Antibody substitutions against a DUF6968 domain-containing protein

A phenylalanine in a loop, next to a lysine, marks this site on a DUF6968 domain-containing protein from Alphaproteobacteria. The binder was an antibody Fv, with VH and VL each numbered sequentially. All structures and outcomes here were computed predictions, and none came from an assay.

Target: MGTLCVERDIYCRRAGAWAKGNISVYQPFQDLKFDEKGDTWRCDISIEWQDFSCRKNHYGSNGYQALELALRLVPSLIAATDDFHKRNLALYSGDVILDSASLREFFHARLIGDV

Starting design: VH: EVQLQQSGPELVQPGASVKISCKTSGYTLTDYPMHWVKQSHGKSLEWIGGILPVIGKTSYKQSFKDKATLTVDKSSSTAYMELNSLTSEDSAVYYCATDDGEYWGQGTLVTVSA VL: DILLTQSPAILSVSPGERVSFSCRASQSVSYYLHWFQQRINGSPRLLIEYATFLESGIPSRFSGSGSGTDFTLTINSVESEDIADYYCQQDNKAPLTFGSGTKLEIK

Folding the sequences together gives this model.
Amino acid sequence: MGTLCVERDIYCRRAGAWAKGNISVYQPFQDLKFDEKGDTWRCDISIEWQDFSCRKNHYGSNGYQALELALRLVPSLIAATDDFHKRNLALYSGDVILDSASLREFFHARLIGDV
Amino acid sequence: EVQLQQSGPELVQPGASVKISCKTSGYTLTDYPMHWVKQSHGKSLEWIGGILPVIGKTSYKQSFKDKATLTVDKSSSTAYMELNSLTSEDSAVYYCATDDGEYWGQGTLVTVSA
Amino acid sequence: DILLTQSPAILSVSPGERVSFSCRASQSVSYYLHWFQQRINGSPRLLIEYATFLESGIPSRFSGSGSGTDFTLTINSVESEDIADYYCQQDNKAPLTFGSGTKLEIK
């Protein structure tokens, strides 16, 4: 996955117990498979808790754009999980349950059904 | 769930062209690359090229730059590969695949008969 | 171009044995090396991404290791369904390249 750029905690509940997971966004890098000129950028994402793991990325025309689009992808990835729909995710151990409202508030998310 | 459905087998004469389609569902062709791979009978896999429309990039292995042309039709969510000036050396199974390699089409057999 | 050399070309083993597949790159690919399985008449199937990450739905008897130029795929206890060709592939830079493959046979 390369060099870590930013990360934050996320918590997932199993059998009434919360455990710490992680959201990691890695430093954008020039992806050489598409561009001899080196102006194709890629930003990698890793999201993990207990028995869940998701590795995704986003491309951009520069490092800024790749990072910005990767950050905007994170809430969509969370919202697509089963644990999100079952209300098993929180920002802190059992404190702020992640749902559509809190994703919009804390991640500035645009979700399915938003304009 | 991502699904890649390729067009059916092709039997063609030398010198002809063929255009293979790869219809996608659940994969955003405008944002993510589509790759194409050749496999001659009993041989290893050979990358032909990849296309990433969002930034206007197409990459080809040097040996395929004059042989293959990759395109994408956003409205039908379909990627295409055209092979021109076919010879018996082009007889193979051709695959489309997602950038992460997790999803592959079923393959398209191209047979160039003398 | 980055050449991927797979050895041996053929592995012939008994059910339950531990088997390892070798892939060596002609220059560093960092961890941008992936392992695929291809059964007869099938499409390639991703087993391991980024050298070590087991894909969802792949049995835990499969594992990957290595970085840079030397990579290994291991099947801890071979089963009859594992009869296939195995390929390594790099996407560190274009052109993307595959190894020549290792065929797994059951004695």

At the start, VH surrounded the target's Phe34 and Tyr59, VL lay against its Arg55, and both chains met its Lys33.

Trial 1 changed VL Tyr32, which grazed the target's Phe29 and Asp44, to Leu, and VL Phe53, which rested against its Arg55, to His. The pair scored level with the starting design. Leu32 made no lasting contact. His53 added a hydrogen bond to Arg55, but VL Glu49 lost its salt bridge there, so gain and loss may have cancelled.

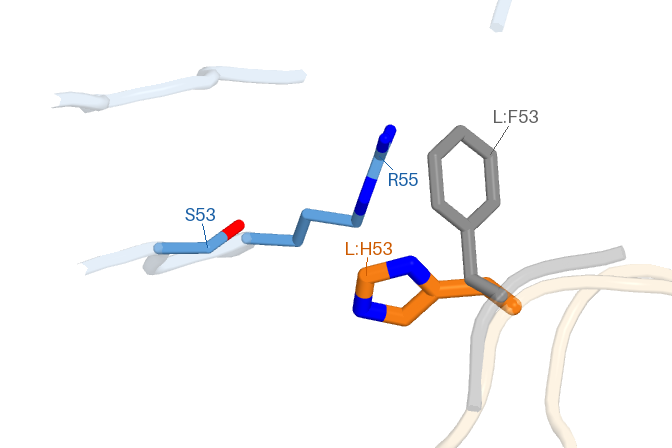
VL Phe53 to His near target Ser53 and Arg55, with the old side chain gray, the new one orange and target residues blue. Dashes in these pictures mark polar contacts in a single prediction; the text counts only contacts that most of the models share.

Trial 2 combined VH Thr58 to Ser with VL Phe53 to Tyr. The threonine had no regular contact, while the phenylalanine lay against target Arg55. Again the design scored about the same. Ser58 only brushed target Phe34, and Tyr53 kept a ring against Arg55, leaving the interface much as before.

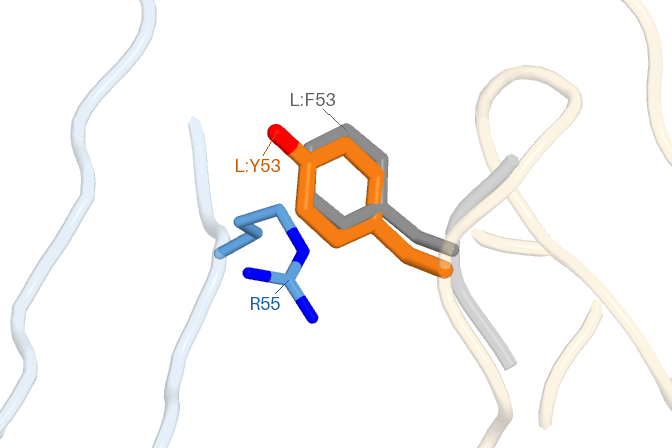
VL Phe53 to Tyr beside target Arg55.

Trial 3 changed VH Leu52, which sat against target Phe34 and Tyr59, to Ile. It scored neither above nor below the starting design. Isoleucine touched both rings too, as might be expected of an equally large hydrophobic side chain. Elsewhere, VH Tyr32 met target His58, and VL Ala94 formed a backbone hydrogen bond with target Leu32.

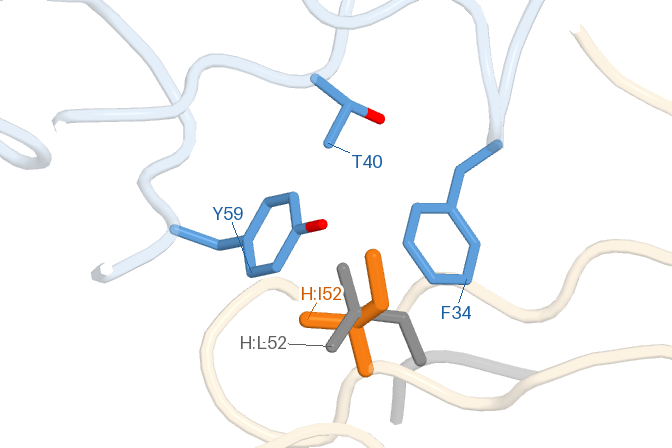
VH Leu52 to Ile with target Phe34, Thr40 and Tyr59.

Trial 4 paired VL Phe53 to Tyr, beside target Arg55, with VL Asn92 to Lys, at the fringe of target Leu32. This design scored above the start and became the best design so far. Both new residues kept the old contacts, and the backbone bond from VL Ala94 to Leu32 appeared. That bond had brought no gain in trial 3, so the contacts left the improvement unexplained.

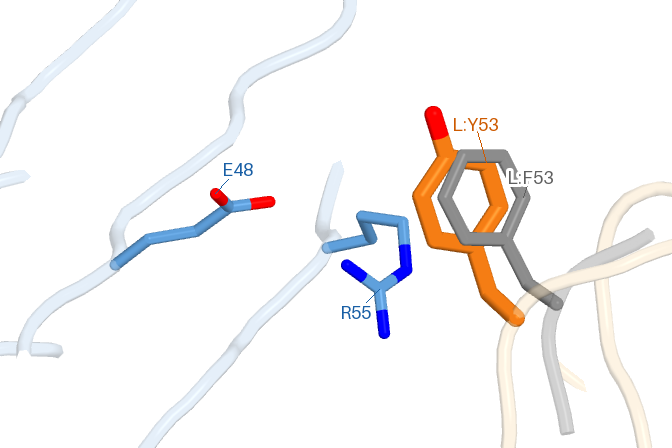
VL Phe53 to Tyr with target Glu48 and Arg55.

Trial 5 changed VL Ala94 to Leu. The alanine touched target Lys33 and bonded to the backbone of Leu32. The result scored below the best design so far. Leucine still reached Lys33, but the backbone bond disappeared, as did the hydrogen bonds from VH Ser59 to target Lys33 and from VL Tyr31 to target Gly2. The larger side chain probably crowded the loop.

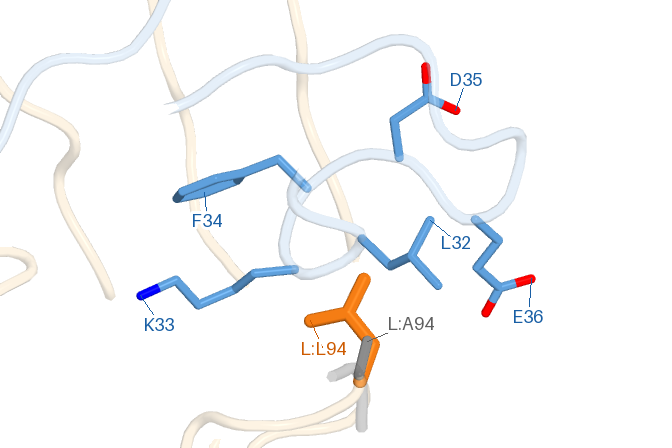
VL Ala94 to Leu beside target Leu32 through Glu36.

Trial 6 changed VH Leu52, against target Phe34 and Tyr59, to Ile, and VL Tyr53, against target Arg55, back to Phe. No clear difference separated it from the best design so far. Both positions kept their partners, while VH Ser59 moved its hydrogen bond from the backbone of Lys33 to that of Phe34. The hydroxyl of Tyr53 seemed to matter little.

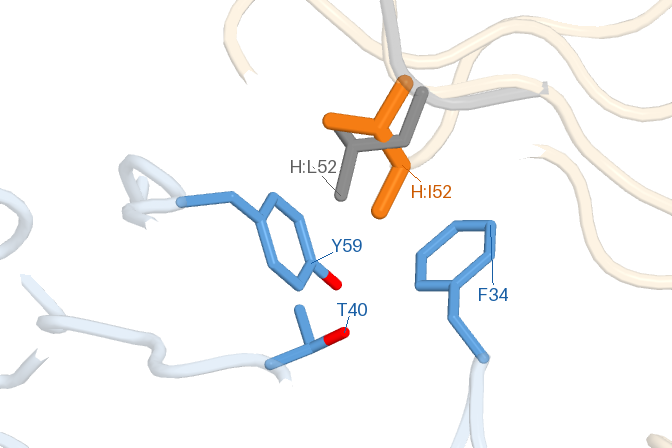
VH Leu52 to Ile near target Phe34, Thr40 and Tyr59.

Trial 7 joined VH Leu52 to Ile, at the same two rings, with VL Tyr31 to Val. The tyrosine lay against target Met1 and hydrogen-bonded to the backbones of Met1 and Gly2. This combination scored on a par with the best design so far. Ile52 held both rings, whereas Val31 lost the bonds and only skimmed Met1, suggesting that this end of the target contributed little.

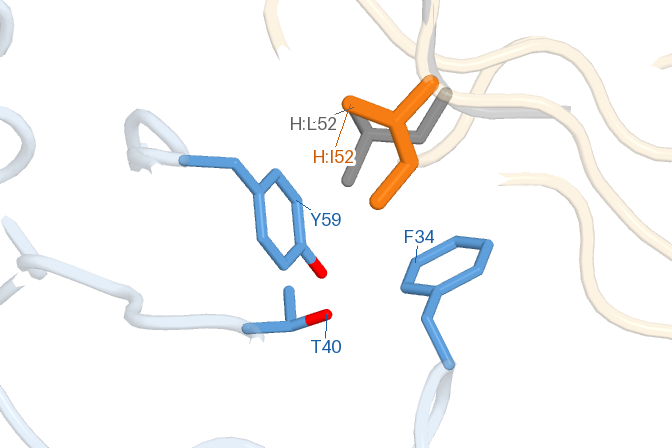
VH Leu52 to Ile alongside target Phe34, Thr40 and Tyr59.

Trial 8 changed VH Gly50, just within reach of target Phe34, to Met, and VH Glu102, salt-bridged to target Lys56, to Tyr. The design scored far below the best design so far. It could not be placed reliably on the target, so its contacts were unknown. Crowding near Phe34, loss of the charge pair, or both could have been responsible.

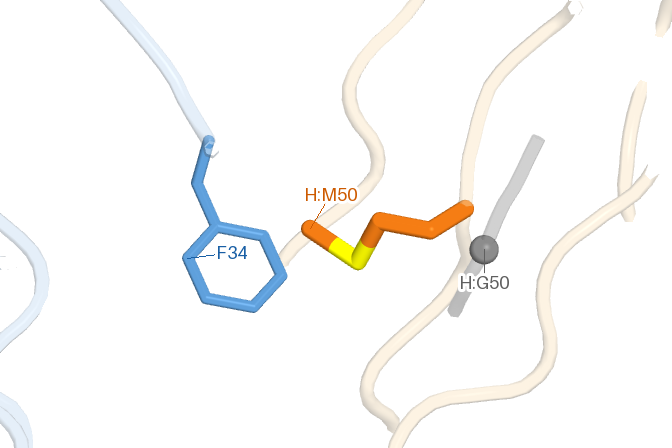
VH Gly50 to Met beside target Phe34.

Trial 9 changed VH Tyr32, which leaned on target His58 and Leu73, to Ser, and VH Gly50, near target Phe34, to Asn. Together they scored below the best design so far. Ser32 fell out of contact, Asn50 pressed against Phe34, and VL Tyr31 lost part of its hold on the target's N-terminus. Removing the ring or filling the space beside Phe34 may each have been costly.

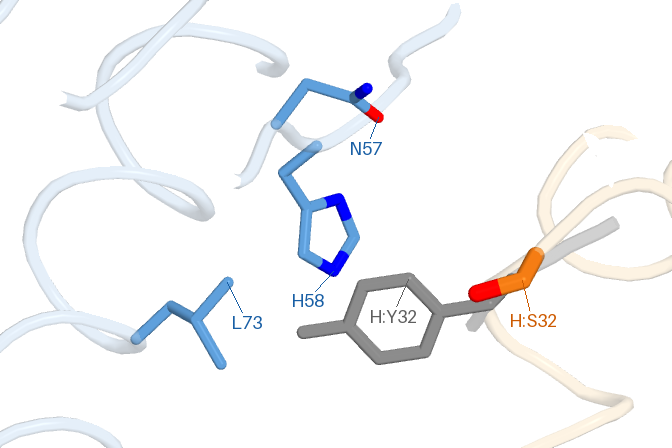
VH Tyr32 to Ser with target Asn57, His58 and Leu73.

Trial 10 shortened VH Glu102, the partner of target Lys56, to Asp. The variant scored even with the best design so far. The salt bridge survived, probably because the flexible lysine could reach either acid.

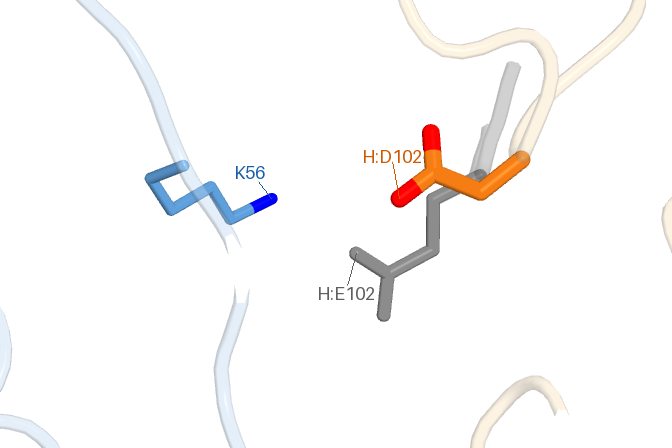
VH Glu102 to Asp beside target Lys56.

Trial 11 changed VH Asp31, which brushed target His58, to Glu, and VH Asp99 to Gln. Asp99 formed a salt bridge with target Lys33 and both touched and hydrogen-bonded to Tyr59. These substitutions scored below the best design so far. Glu31 remained peripheral. Gln99 kept the Tyr59 contacts, but its neutral amide could not sustain the salt bridge, and VL Ala94 lost its backbone bond. The missing charge was the likelier cause, though it was not tested alone.

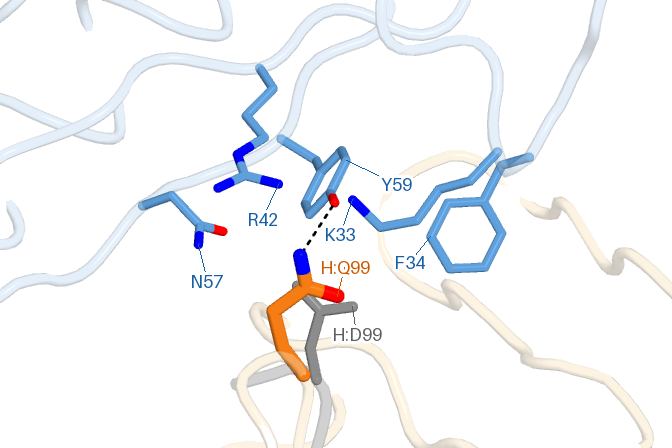
VH Asp99 to Gln among target Lys33, Phe34, Arg42, Asn57 and Tyr59.

Trial 12 changed VH Tyr32, against target His58 and Leu73, to Phe, and VH Leu52, against target Phe34 and Tyr59, to Ile. Scoring above the best design so far, it took that design's place. Phe32 kept only Leu73, Ile52 kept both rings, and VH Asp99 lost contact with Tyr59. Ile52 had made little difference earlier, hinting that a less polar ring suited the helical Leu73, but Phe32 was never tried alone.

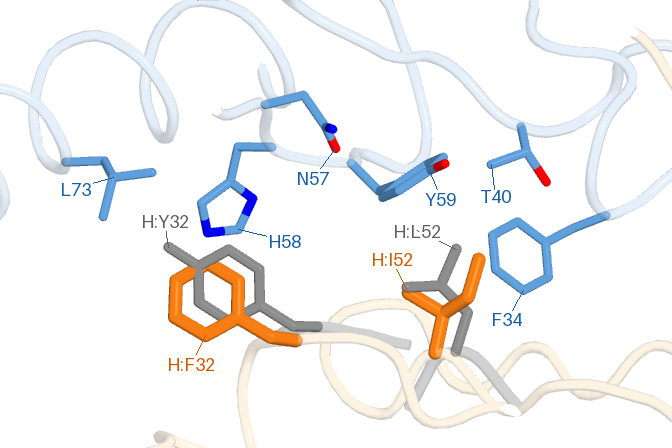
VH Leu52 to Ile and Tyr32 to Phe with target Phe34, His58, Tyr59 and Leu73.

Trial 13 changed VH Asp100, salt-bridged to target Lys56, to Lys. It scored above the best design so far and was carried forward. Lys100 hydrogen-bonded to the backbone of target Arg55, while VH Phe32 gained contact with Lys56 and VH Asp31 with Leu73. Since VH Glu102 still paired with Lys56, the second acid was perhaps dispensable, and the long lysine could reach a backbone carbonyl instead.

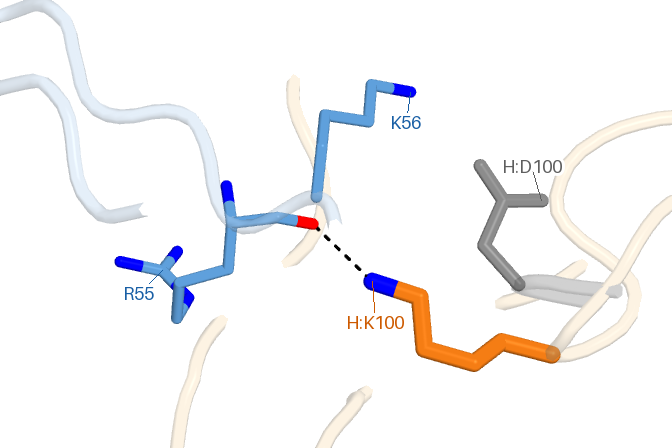
VH Asp100 to Lys with target Arg55 and Lys56.

Trial 14 changed the framework residue VL Glu49, salt-bridged to target Arg55, to Ala, and VL Tyr50 to Asn. The tyrosine hydrogen-bonded to target Arg42 and lay against Arg55. Compared with the best design so far, this one scored far below. Neither smaller residue kept a stable contact. Stripping both an acid and a ring from the arginines probably explained the drop, though their shares could not be separated.

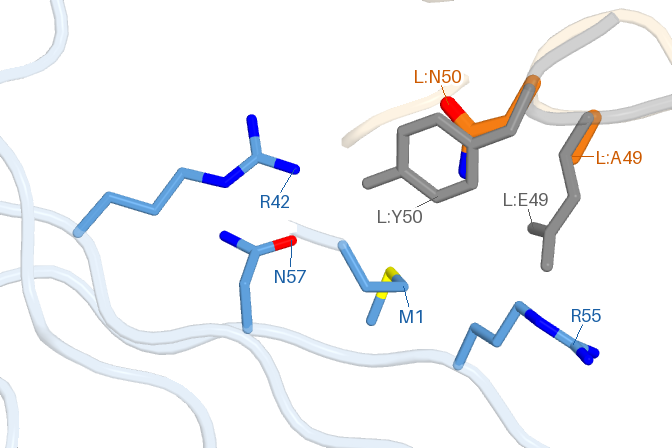
VL Tyr50 to Asn and Glu49 to Ala with target Met1, Arg42, Arg55 and Asn57.

Trial 15 changed VH Pro33, nestled against target Phe34 and Tyr59, to Leu. The substitution scored below the best design so far. Leucine touched both rings and VH Asp99 gained a hydrogen bond to target Asn57, but VH Phe32 left target Lys56 and VL Lys93 left target Leu32. Compact, rigid proline may have held its loop in a better-fitting shape.

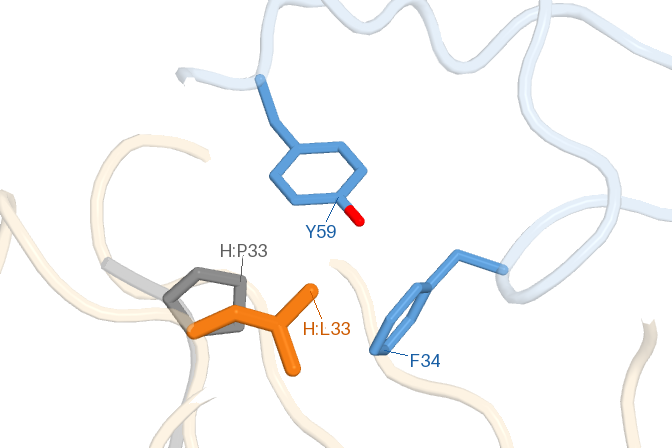
VH Pro33 to Leu with target Phe34 and Tyr59.

The best design overall came from trial 13 and carried VH Tyr32 to Phe, Leu52 to Ile and Asp100 to Lys, with VL Phe53 to Tyr and Asn92 to Lys. It scored far above the start, with moderate confidence in its predicted interface.

Final design: VH: EVQLQQSGPELVQPGASVKISCKTSGYTLTDFPMHWVKQSHGKSLEWIGGIIPVIGKTSYKQSFKDKATLTVDKSSSTAYMELNSLTSEDSAVYYCATDKGEYWGQGTLVTVSA VL: DILLTQSPAILSVSPGERVSFSCRASQSVSYYLHWFQQRINGSPRLLIEYATYLESGIPSRFSGSGSGTDFTLTINSVESEDIADYYCQQDKKAPLTFGSGTKLEIK

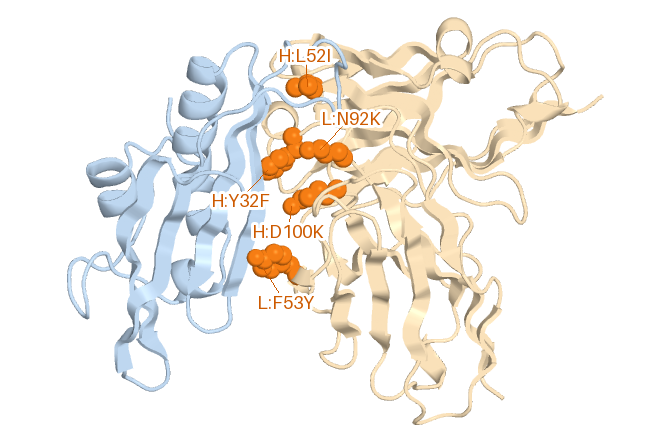
The final complex, with the target pale blue, the binder pale orange and side chains that differ from the start as orange spheres.

The predictions favored compact hydrophobic side chains around the target's Phe34 and Tyr59: Pro at VH 33 and Leu or Ile at VH 52. They favored acids facing its lysines, with VH Asp99 and VL Asp91 at Lys33, and Glu or Asp at VH 102 for Lys56. The target's Arg55 and Arg42 were best served by VL Glu49 and Tyr50, a ring at VL 53, and VH Lys100 reaching the Arg55 backbone. Phe at VH 32 appeared to suit target Leu73. The predictions argued against leucine at VL 94 or VH 33 and, from paired substitutions only, against enlarging VH Gly50, shrinking the ring at VH 32, neutralizing VH Asp99 or Glu102, or removing VL Glu49 and Tyr50 together.